Biochemist: The target is a YbaK/aminoacyl-tRNA synthetase-associated domain-containing protein from unclassified Candidatus Micrarchaeota: MGEEQFNEIKRVLDSLSVAYEVIEHEAVRTSEEAAAVRGTRLSQGVKAMVIRIKAGGKKVFLVAALPADRRVDLAKLAERLKGELKLARPEEILEVTGCEVGGVPPLGHGLPILFDSSIFAEPEVEFNAGLKTRSIKVSSEGLRKAFESIGAAEFDLASSS

The starting binder is a nanobody, numbered sequentially along its chain: QVQLQESGGGLVQAGGSLRLSCAASERTINKYPMGWFRQGPGKEREFAAAIFGNGRNTYYADSVKGRFTISRDNDKNTVYLQMNSLKPDDTAVYYCAALSQLNVVLPFDPDAYAYWGQGTQVTVSS

In silico complex, binder last:
């Protein structure tokens, strides 16, 4: 559903006194669609990729957060992690995050978070906030505070240009 | 710096139950995934259970699945391991640990955990 995750994001931002704007819009499925409906540059989007790590018959999930105009480099992650890495399937995403594909936020889902510091090259950023019809716009400094408050870790995630 | 202290170990008869507690420094539960590991006599330290920050995502070793339950109490900064239907093979020193997000690896790999408690002995008699 995604409502619980949306509320958790607001709770975190409110607890830090970080100003944010909630934007309601038509449902989007891609980062390009999201940027278009929000009237912003693709580079201002923060996308959340759900990564599945499998080893020894066990599955673990984490979220990789990075600018929407960049691609996650699974090979970089694989060098540091022990196990088979893949992008999570849509049914797995819903199960572990409570959000549908296109609605997964960079925080508020309770999974471990890795983030790429290139997010903060933009002074303001935006992301889908648990629902495909709802986004949050916030300063990149505010998002960094939120990540730090919940123990998210910085990691070099993005493919080289 | 994170500090972890286990309690609740002891001697219990086979088939019995025991609840372990892990008291953590302030906000550790909200900051790091937490896990329980155990080391039986003559064995390597092995994964038992893990819980991620919101409590929605829990992981169990096959050997304890269905018998052990990991949970947390954010108000007390405490993680619990409820152990039911205990067997002699569950005899071990049980360690609480905090997963390092800077080197994110599998929650069942002890090398992924940066902070460890001192351990508490659980002994299951016949």
């Amino acid at each position: 559903m995604g409502e619980e995750q949306f509320n958790e994001i607001k709770r975190v931002l409110d607890s830090l006194s970080v100003a944010y704007e909630v934007i309601e819009h038509e449902a989007v499925r891609t980062s390009e669609e999201a940027a278009a409906v929000r009237g912003t540059r693709l580079s201002q989007g923060v996308k959340a990729m759900v990564i599945r790590i499998k080893a020894g018959g066990k599955k673990v999930f984490l979220v990789a957060a990075l600018p929407a105009d960049r691609r996650v480099d699974l090979a970089k992650l694989a060098e540091r992690l022990k196990g088979e890495l893949k992008l999570a399937r849509p049914e797995e995403i819903l199960e572990v995050t409570g959000c549908e594909v296109g609605g997964v936020p960079p925080l508020g889902h309770g999974l471990p978070i890795l983030f790429d510091s290139s997010i903060f090259a933009e002074p303001e950023v935006e992301f889908n906030a648990g629902l495909k019809t709802r986004s949050i716009k916030v300063s990149s400094e505010g998002l960094r505070k939120a990540f730090e408050s919940i123990g998210a870790a910085e990691f070099d995630l993005a493919s080289s240009s | 710096q994170v500090q972890l202290q286990e309690s609740g170990g002891g001697l219990v008869q086979a088939g019995g139950s025991l609840r372990l507690s892990c008291a953590a420094s302030e906000r550790t539960i909200n900051k790091y995934p937490m896990g329980w590991f155990r080391q039986g006599p003559g064995k390597e330290r092995e994964f038992a259970a893990a819980i991620f920050g919101n409590g929605r995502n829990t992981y169990y070793a096959d050997s304890v699945k269905g018998r052990f339950t990991i949970s947390r109490d954010n108000d007390k900064n405490t993680v619990y391991l409820q152990m039911n239907s205990l067997k002699p093979d569950d005899t071990a020193v049980y360690y609480c640990a905090a997963l390092s997000q800077l080197n994110v690896v599998l929650p069942f790999d002890p090398d992924a955990y940066a902070y460890w408690g001192q351990g508490t002995q659980v002994t299951v008699s016949s």

Structural biologist: Every structure and binding effect here is inferred by computation, not measured.

Biochemist: Do N30S, G53R and L106R together reduce the binder's affinity?

Structural biologist: Yes, they reduce predicted affinity, so the starting design remains our template. Leu106 in CDR3 originally rests against target Ile53, Val60 and Lys82, where arginine may bring an unwelcome charge. The variant has no reliable pose, though, so I cannot single out a replacement.

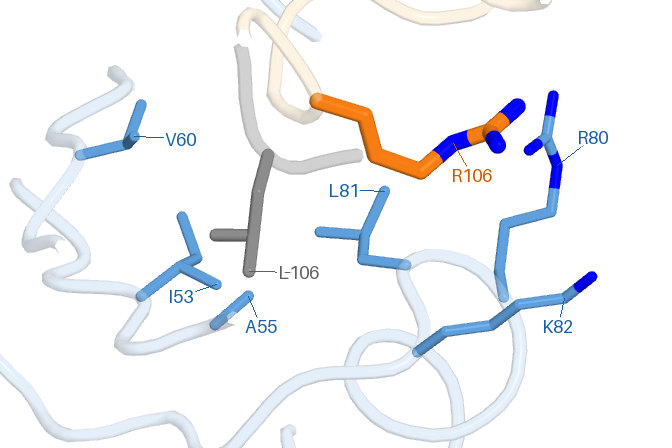
L106R near target Ile53, Val60 and Lys82, with the old side chain gray, the new one orange and target residues blue. These views use one predicted model apiece and draw its polar contacts as dashes; a bond that most other predictions lack is treated as absent in the text.

Biochemist: Is the F52Y, P107L, D109E variant worth synthesizing for tighter binding?

Structural biologist: Likely yes: predicted binding is far better, and it becomes the template. In CDR2, Tyr52 keeps phenylalanine's packing against target Leu111 and Pro112 and adds a hydrogen bond to the target's Phe61 backbone. Binder Leu107 only grazes target Val60, where proline packed, and binder Glu109 has no stable partner. That makes the new hydroxyl the likeliest contributor, although this round doesn't isolate it.

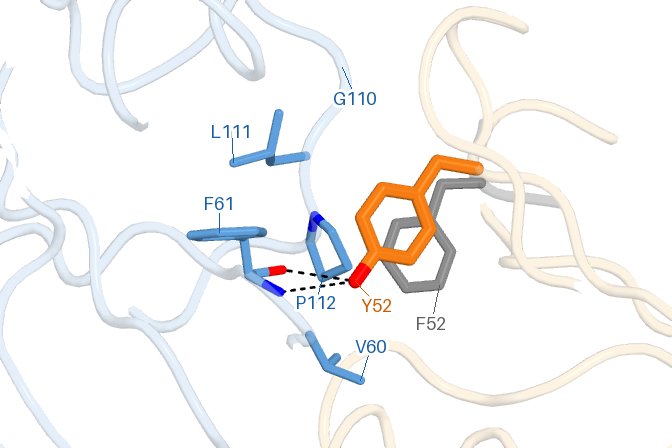
F52Y beside target Phe61, Leu111 and Pro112.

Biochemist: Is binding worse or better with F108H?

Structural biologist: Far worse, as modelled. Binder Phe108 lies against target Ala55, Lys58 and Val60, whereas histidine holds no lasting contact. The salt bridge from binder Asp62 to target Lys58 also goes. This patch seems to need a nonpolar ring.

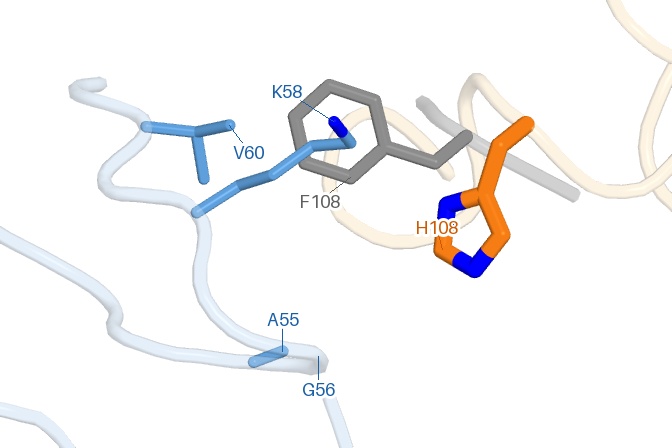
F108H with target Ala55, Lys58 and Val60.

Biochemist: What happens to binding if we go with N57I, Y59I and L102W?

Structural biologist: It is predicted to get much weaker. Binder Ile57 settles on target Val96, and Trp102 reaches target Leu114 as well as Ala153. But binder position 59 trades target Val60 for Lys58, and binder Tyr60 and Gln101 each lose a hydrogen bond. The added hydrophobic contact apparently cannot compensate.

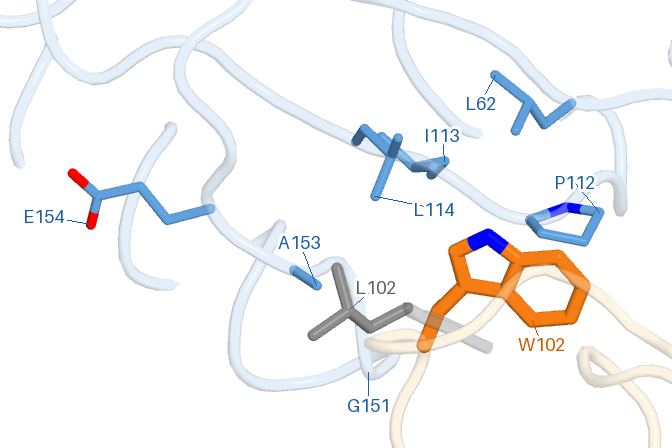
L102W near target Leu114 and Ala153.

Biochemist: What happens when the binder carries N54R?

Structural biologist: Predicted binding stays about level, so the template keeps asparagine. Arginine forms salt bridges with target Glu4 and Glu8 but gives up asparagine's hydrogen bond to the target's His109 backbone. Exposed salt bridges often barely repay the cost of displacing water, which may apply here.

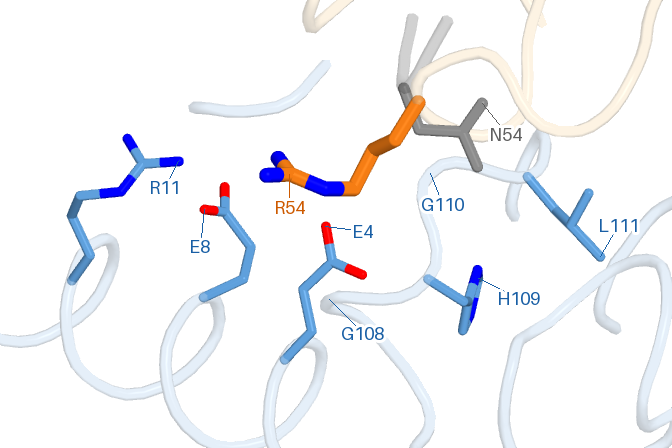
N54R with target Glu4, Glu8 and His109.

Biochemist: Do Y52V, Q101W and F108W reduce affinity?

Structural biologist: Yes, computed affinity falls sharply. Binder Val52 cannot make tyrosine's bond to target Phe61. Binder Gln101 hydrogen-bonds to the backbone of target Ile113, Ile150 and Gly151, while tryptophan there finds no steady partner. Binder Trp108 retains only target Lys58, and the pose shifts. Any of these losses could matter.

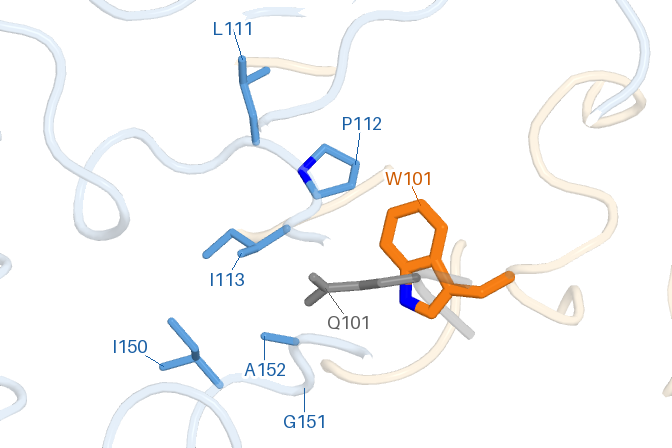
Q101W near target Ile113, Ile150 and Gly151.

Biochemist: Is a variant with N30S, P33I and S100P worth making?

Structural biologist: Likely yes; it is predicted to bind better and becomes the template. In CDR1, Ile33 sits against target Pro112, which proline only brushed. Binder Ser30 remains peripheral, and Pro100 has no stable target contact, though it might stiffen CDR3. That loop's Leu102 and Phe108 gain contacts with target Phe155 and Gly56, respectively. The credit could be shared.

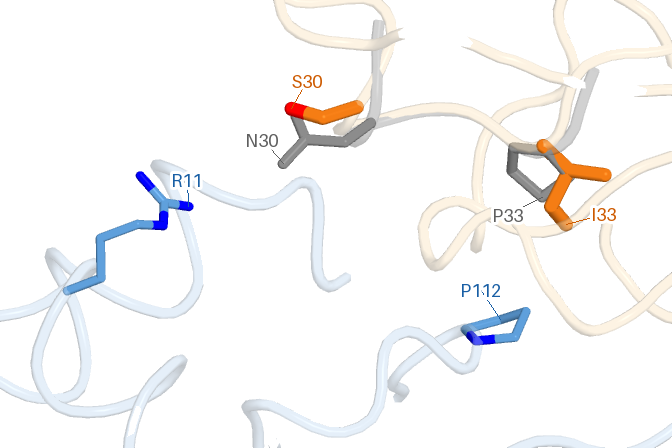
P33I and N30S with target Arg11 and Pro112.

Biochemist: Is binding worse or better with Y52R, R56N and F108H?

Structural biologist: Far worse, by prediction. No trustworthy pose emerges, so I can only point to what is removed: two well-packed aromatic side chains and binder Arg56, which pairs with target Glu4. F108H was already damaging alone.

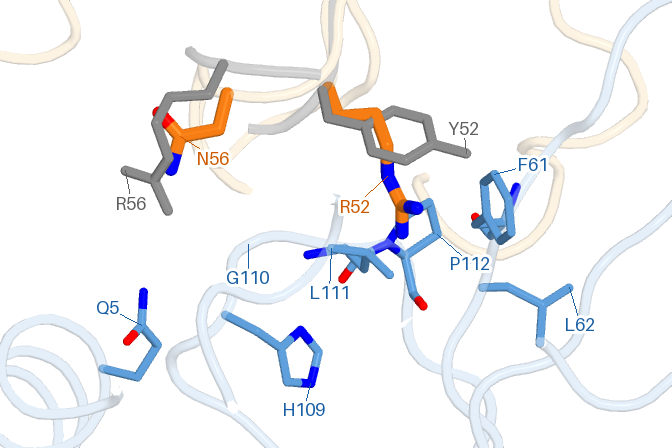
Y52R and R56N, laid onto the template's pose, near target Phe61, His109 and Pro112.

Biochemist: What if we go with Y52I, G53R and L102I?

Structural biologist: Modelled binding gets weaker. Binder Ile52 still meets target Leu111 and Pro112 but loses the Phe61 hydrogen bond. Binder Arg53 gains bonds to the target backbone at Leu111 and Ile150, and Ile102 keeps leucine's packing while its backbone bonds to target Arg80. Losing the tyrosine plausibly outweighs those gains.

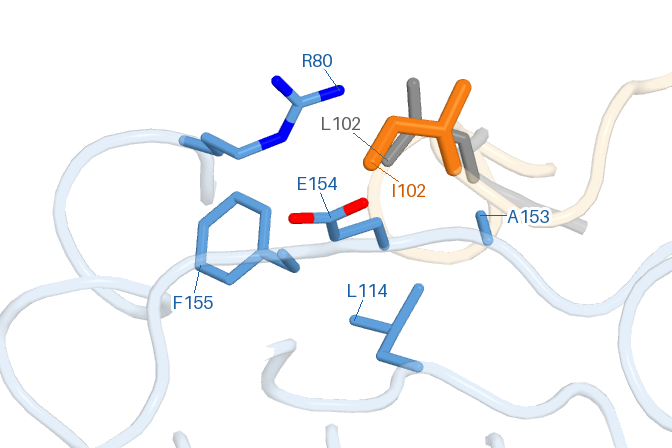
L102I beside target Arg80, Ala153 and Phe155.

Biochemist: What happens when the binder carries I33L, Y52L and Y59A?

Structural biologist: Binding is expected to deteriorate. Binder Leu33 preserves the contact with target Pro112, so I suspect the missing tyrosines. Binder Tyr52 and Tyr59 bond to the target backbone at Phe61 and Lys59, respectively, which leucine and alanine side chains cannot do. Framework residues Tyr60 and Asp62 also lose their bonds to target Lys58.

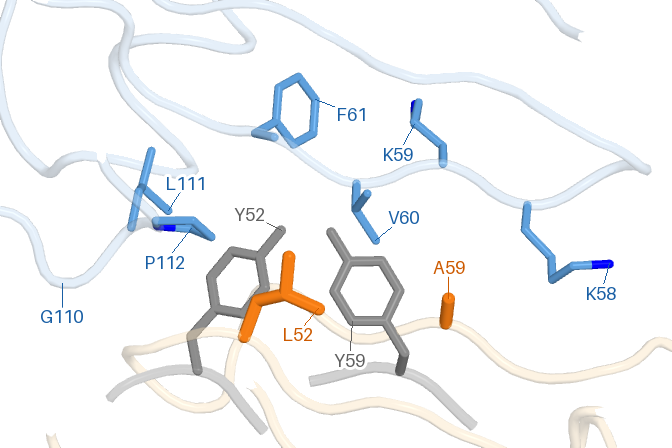
Y52L and Y59A along target Lys58, Lys59, Val60 and Phe61.

Biochemist: Does N57D reduce affinity?

Structural biologist: Yes, the prediction is weaker binding. Both side chains lie against target Val96, so the contacts don't explain it. A negative charge beside that nonpolar residue may be costly.

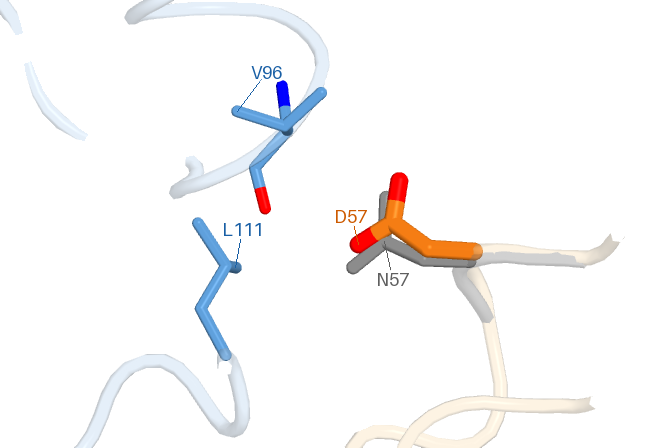
N57D near target Val96 and Leu111.

Biochemist: Is G53R alone worth synthesizing?

Structural biologist: Likely yes: computed binding improves, and this is the new template. Where glycine hardly reached target Gly110, arginine rests against Gly110 and Ile150 and hydrogen-bonds to the latter's backbone. Its reach and hydrogen-bond donors seem to suit this spot, even though binder Arg56 loses its salt bridge. The earlier setbacks involving G53R probably reflect the accompanying replacements.

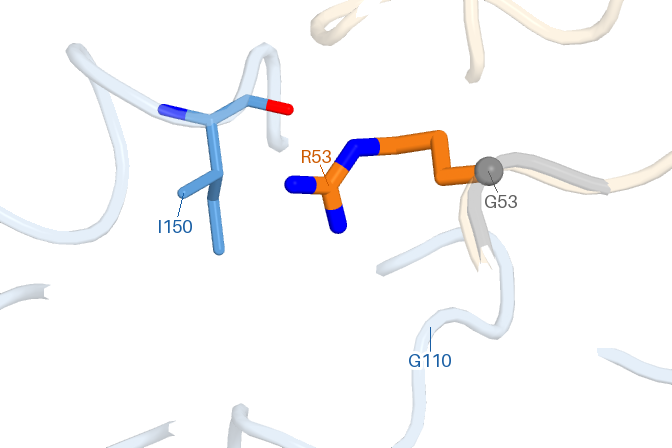
G53R with target Gly110 and Ile150.

Biochemist: Is binding worse or better with Y52G?

Structural biologist: Far worse in the model. Glycine loses both the bond to target Phe61 and the packing against Leu111 and Pro112, and binder Tyr59 and Tyr60 lose hydrogen bonds too. This single replacement suggests that Tyr52 anchors its neighbourhood.

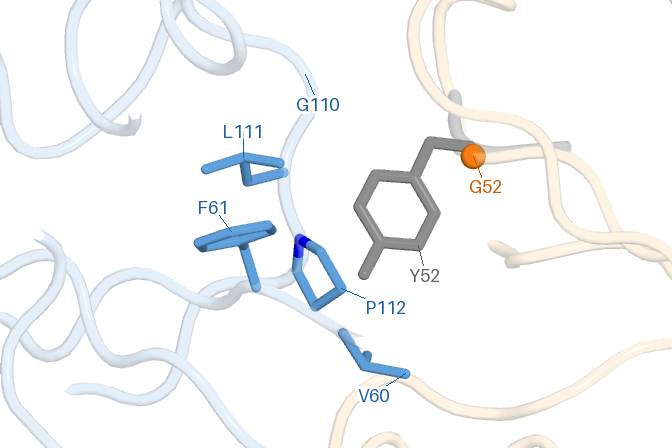
Y52G near target Phe61, Leu111 and Pro112.

Biochemist: What happens if we go with Y52H, R56S and N57G?

Structural biologist: Predicted binding gets much weaker. Binder His52 keeps target Pro112 but loses Leu111 and the Phe61 bond, so a shorter polar ring seems a poor substitute. Binder positions 56 and 57 had only glancing contacts, although trimming them could also loosen CDR2.

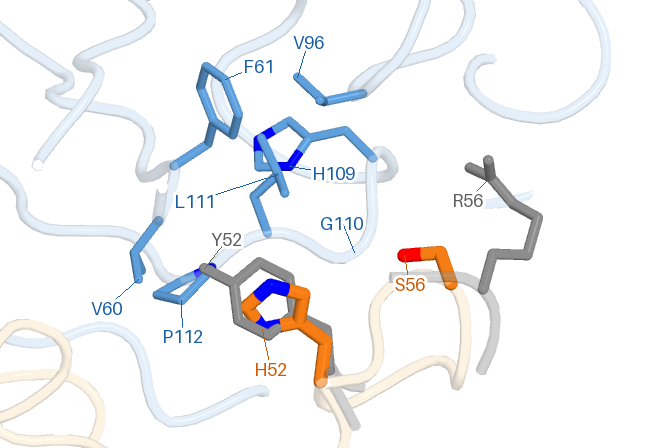
Y52H and R56S with target Phe61, His109 and Pro112.

Biochemist: What happens when the binder carries R53M, Y59M and V104I?

Structural biologist: Binding is predicted to decline. Binder Ile104 adds target Val60 to valine's contacts with Leu62 and Pro112, and both methionines find packing partners. But their side chains cannot replace the hydrogen bonds from binder Arg53 to target Ile150 and binder Tyr59 to target Lys59. New backbone bonds to target Gly110 apparently don't make up the difference.

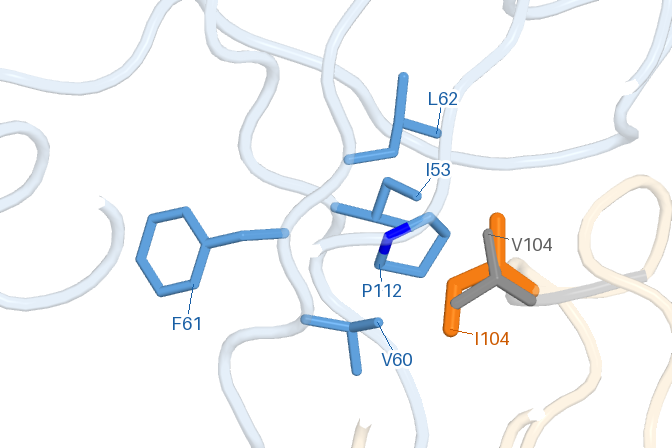
V104I beside target Val60, Leu62 and Pro112.

Biochemist: Do R53H, N54D and L102F reduce affinity?

Structural biologist: Yes, modelled affinity drops steeply. Binder His53 and Asp54 still touch target Gly110, but the bonds to the target backbone at Ile150 and His109 vanish. Aspartate lacks asparagine's donor group, which may explain the latter. Binder Phe102 meets target Ala153 and Phe155 just as leucine does, so the CDR2 replacements are the likelier cause.

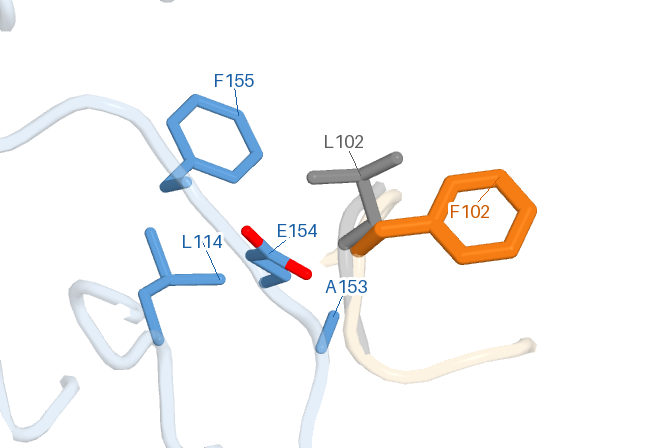
L102F near target Ala153 and Phe155.

Biochemist: Which design comes out best overall?

Structural biologist: The template carrying N30S, P33I, F52Y, G53R, S100P, P107L and D109E. It is predicted to bind far better than the starting nanobody, with a confidently modelled interface: QVQLQESGGGLVQAGGSLRLSCAASERTISKYIMGWFRQGPGKEREFAAAIYRNGRNTYYADSVKGRFTISRDNDKNTVYLQMNSLKPDDTAVYYCAALPQLNVVLLFEPDAYAYWGQGTQVTVSS

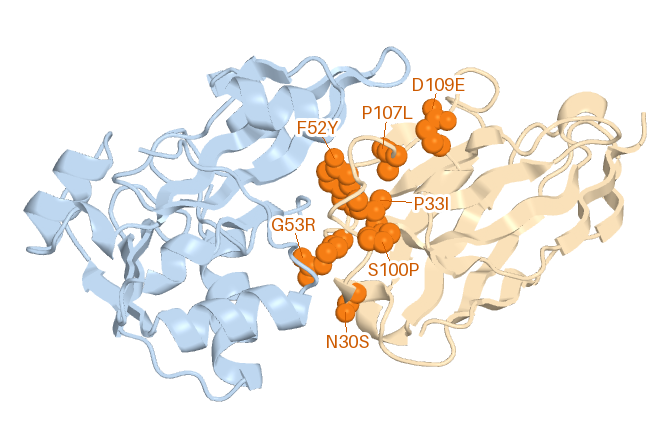
The whole final complex, with the target pale blue, the binder pale orange and side chains that differ from the start as orange spheres.

Biochemist: So what does this target want from a binder?

Structural biologist: The predictions favor side chains that pack while hydrogen-bonding to the target's backbone: binder Tyr52 to target Phe61, Arg53 to Ile150, Asn54 to His109, Tyr59 to Lys59, and Gln101 to Ile113, Ile150 and Gly151. They also favor nonpolar cover, with binder Phe108 over target Ala55, Lys58 and Val60, binder Ile33 and Val104 against target Pro112, and binder Leu102 on target Ala153 and Phe155. Single replacements support Tyr52, Arg53 and Phe108 most directly; the rest lean on contacts and combined replacements.

They disfavor replacing binder Tyr52 with smaller or charged residues, histidine at 108, aspartate at 57, and trading bonds to the target's backbone for extra hydrophobic contact. Added salt bridges at binder position 54 bring no predicted gain.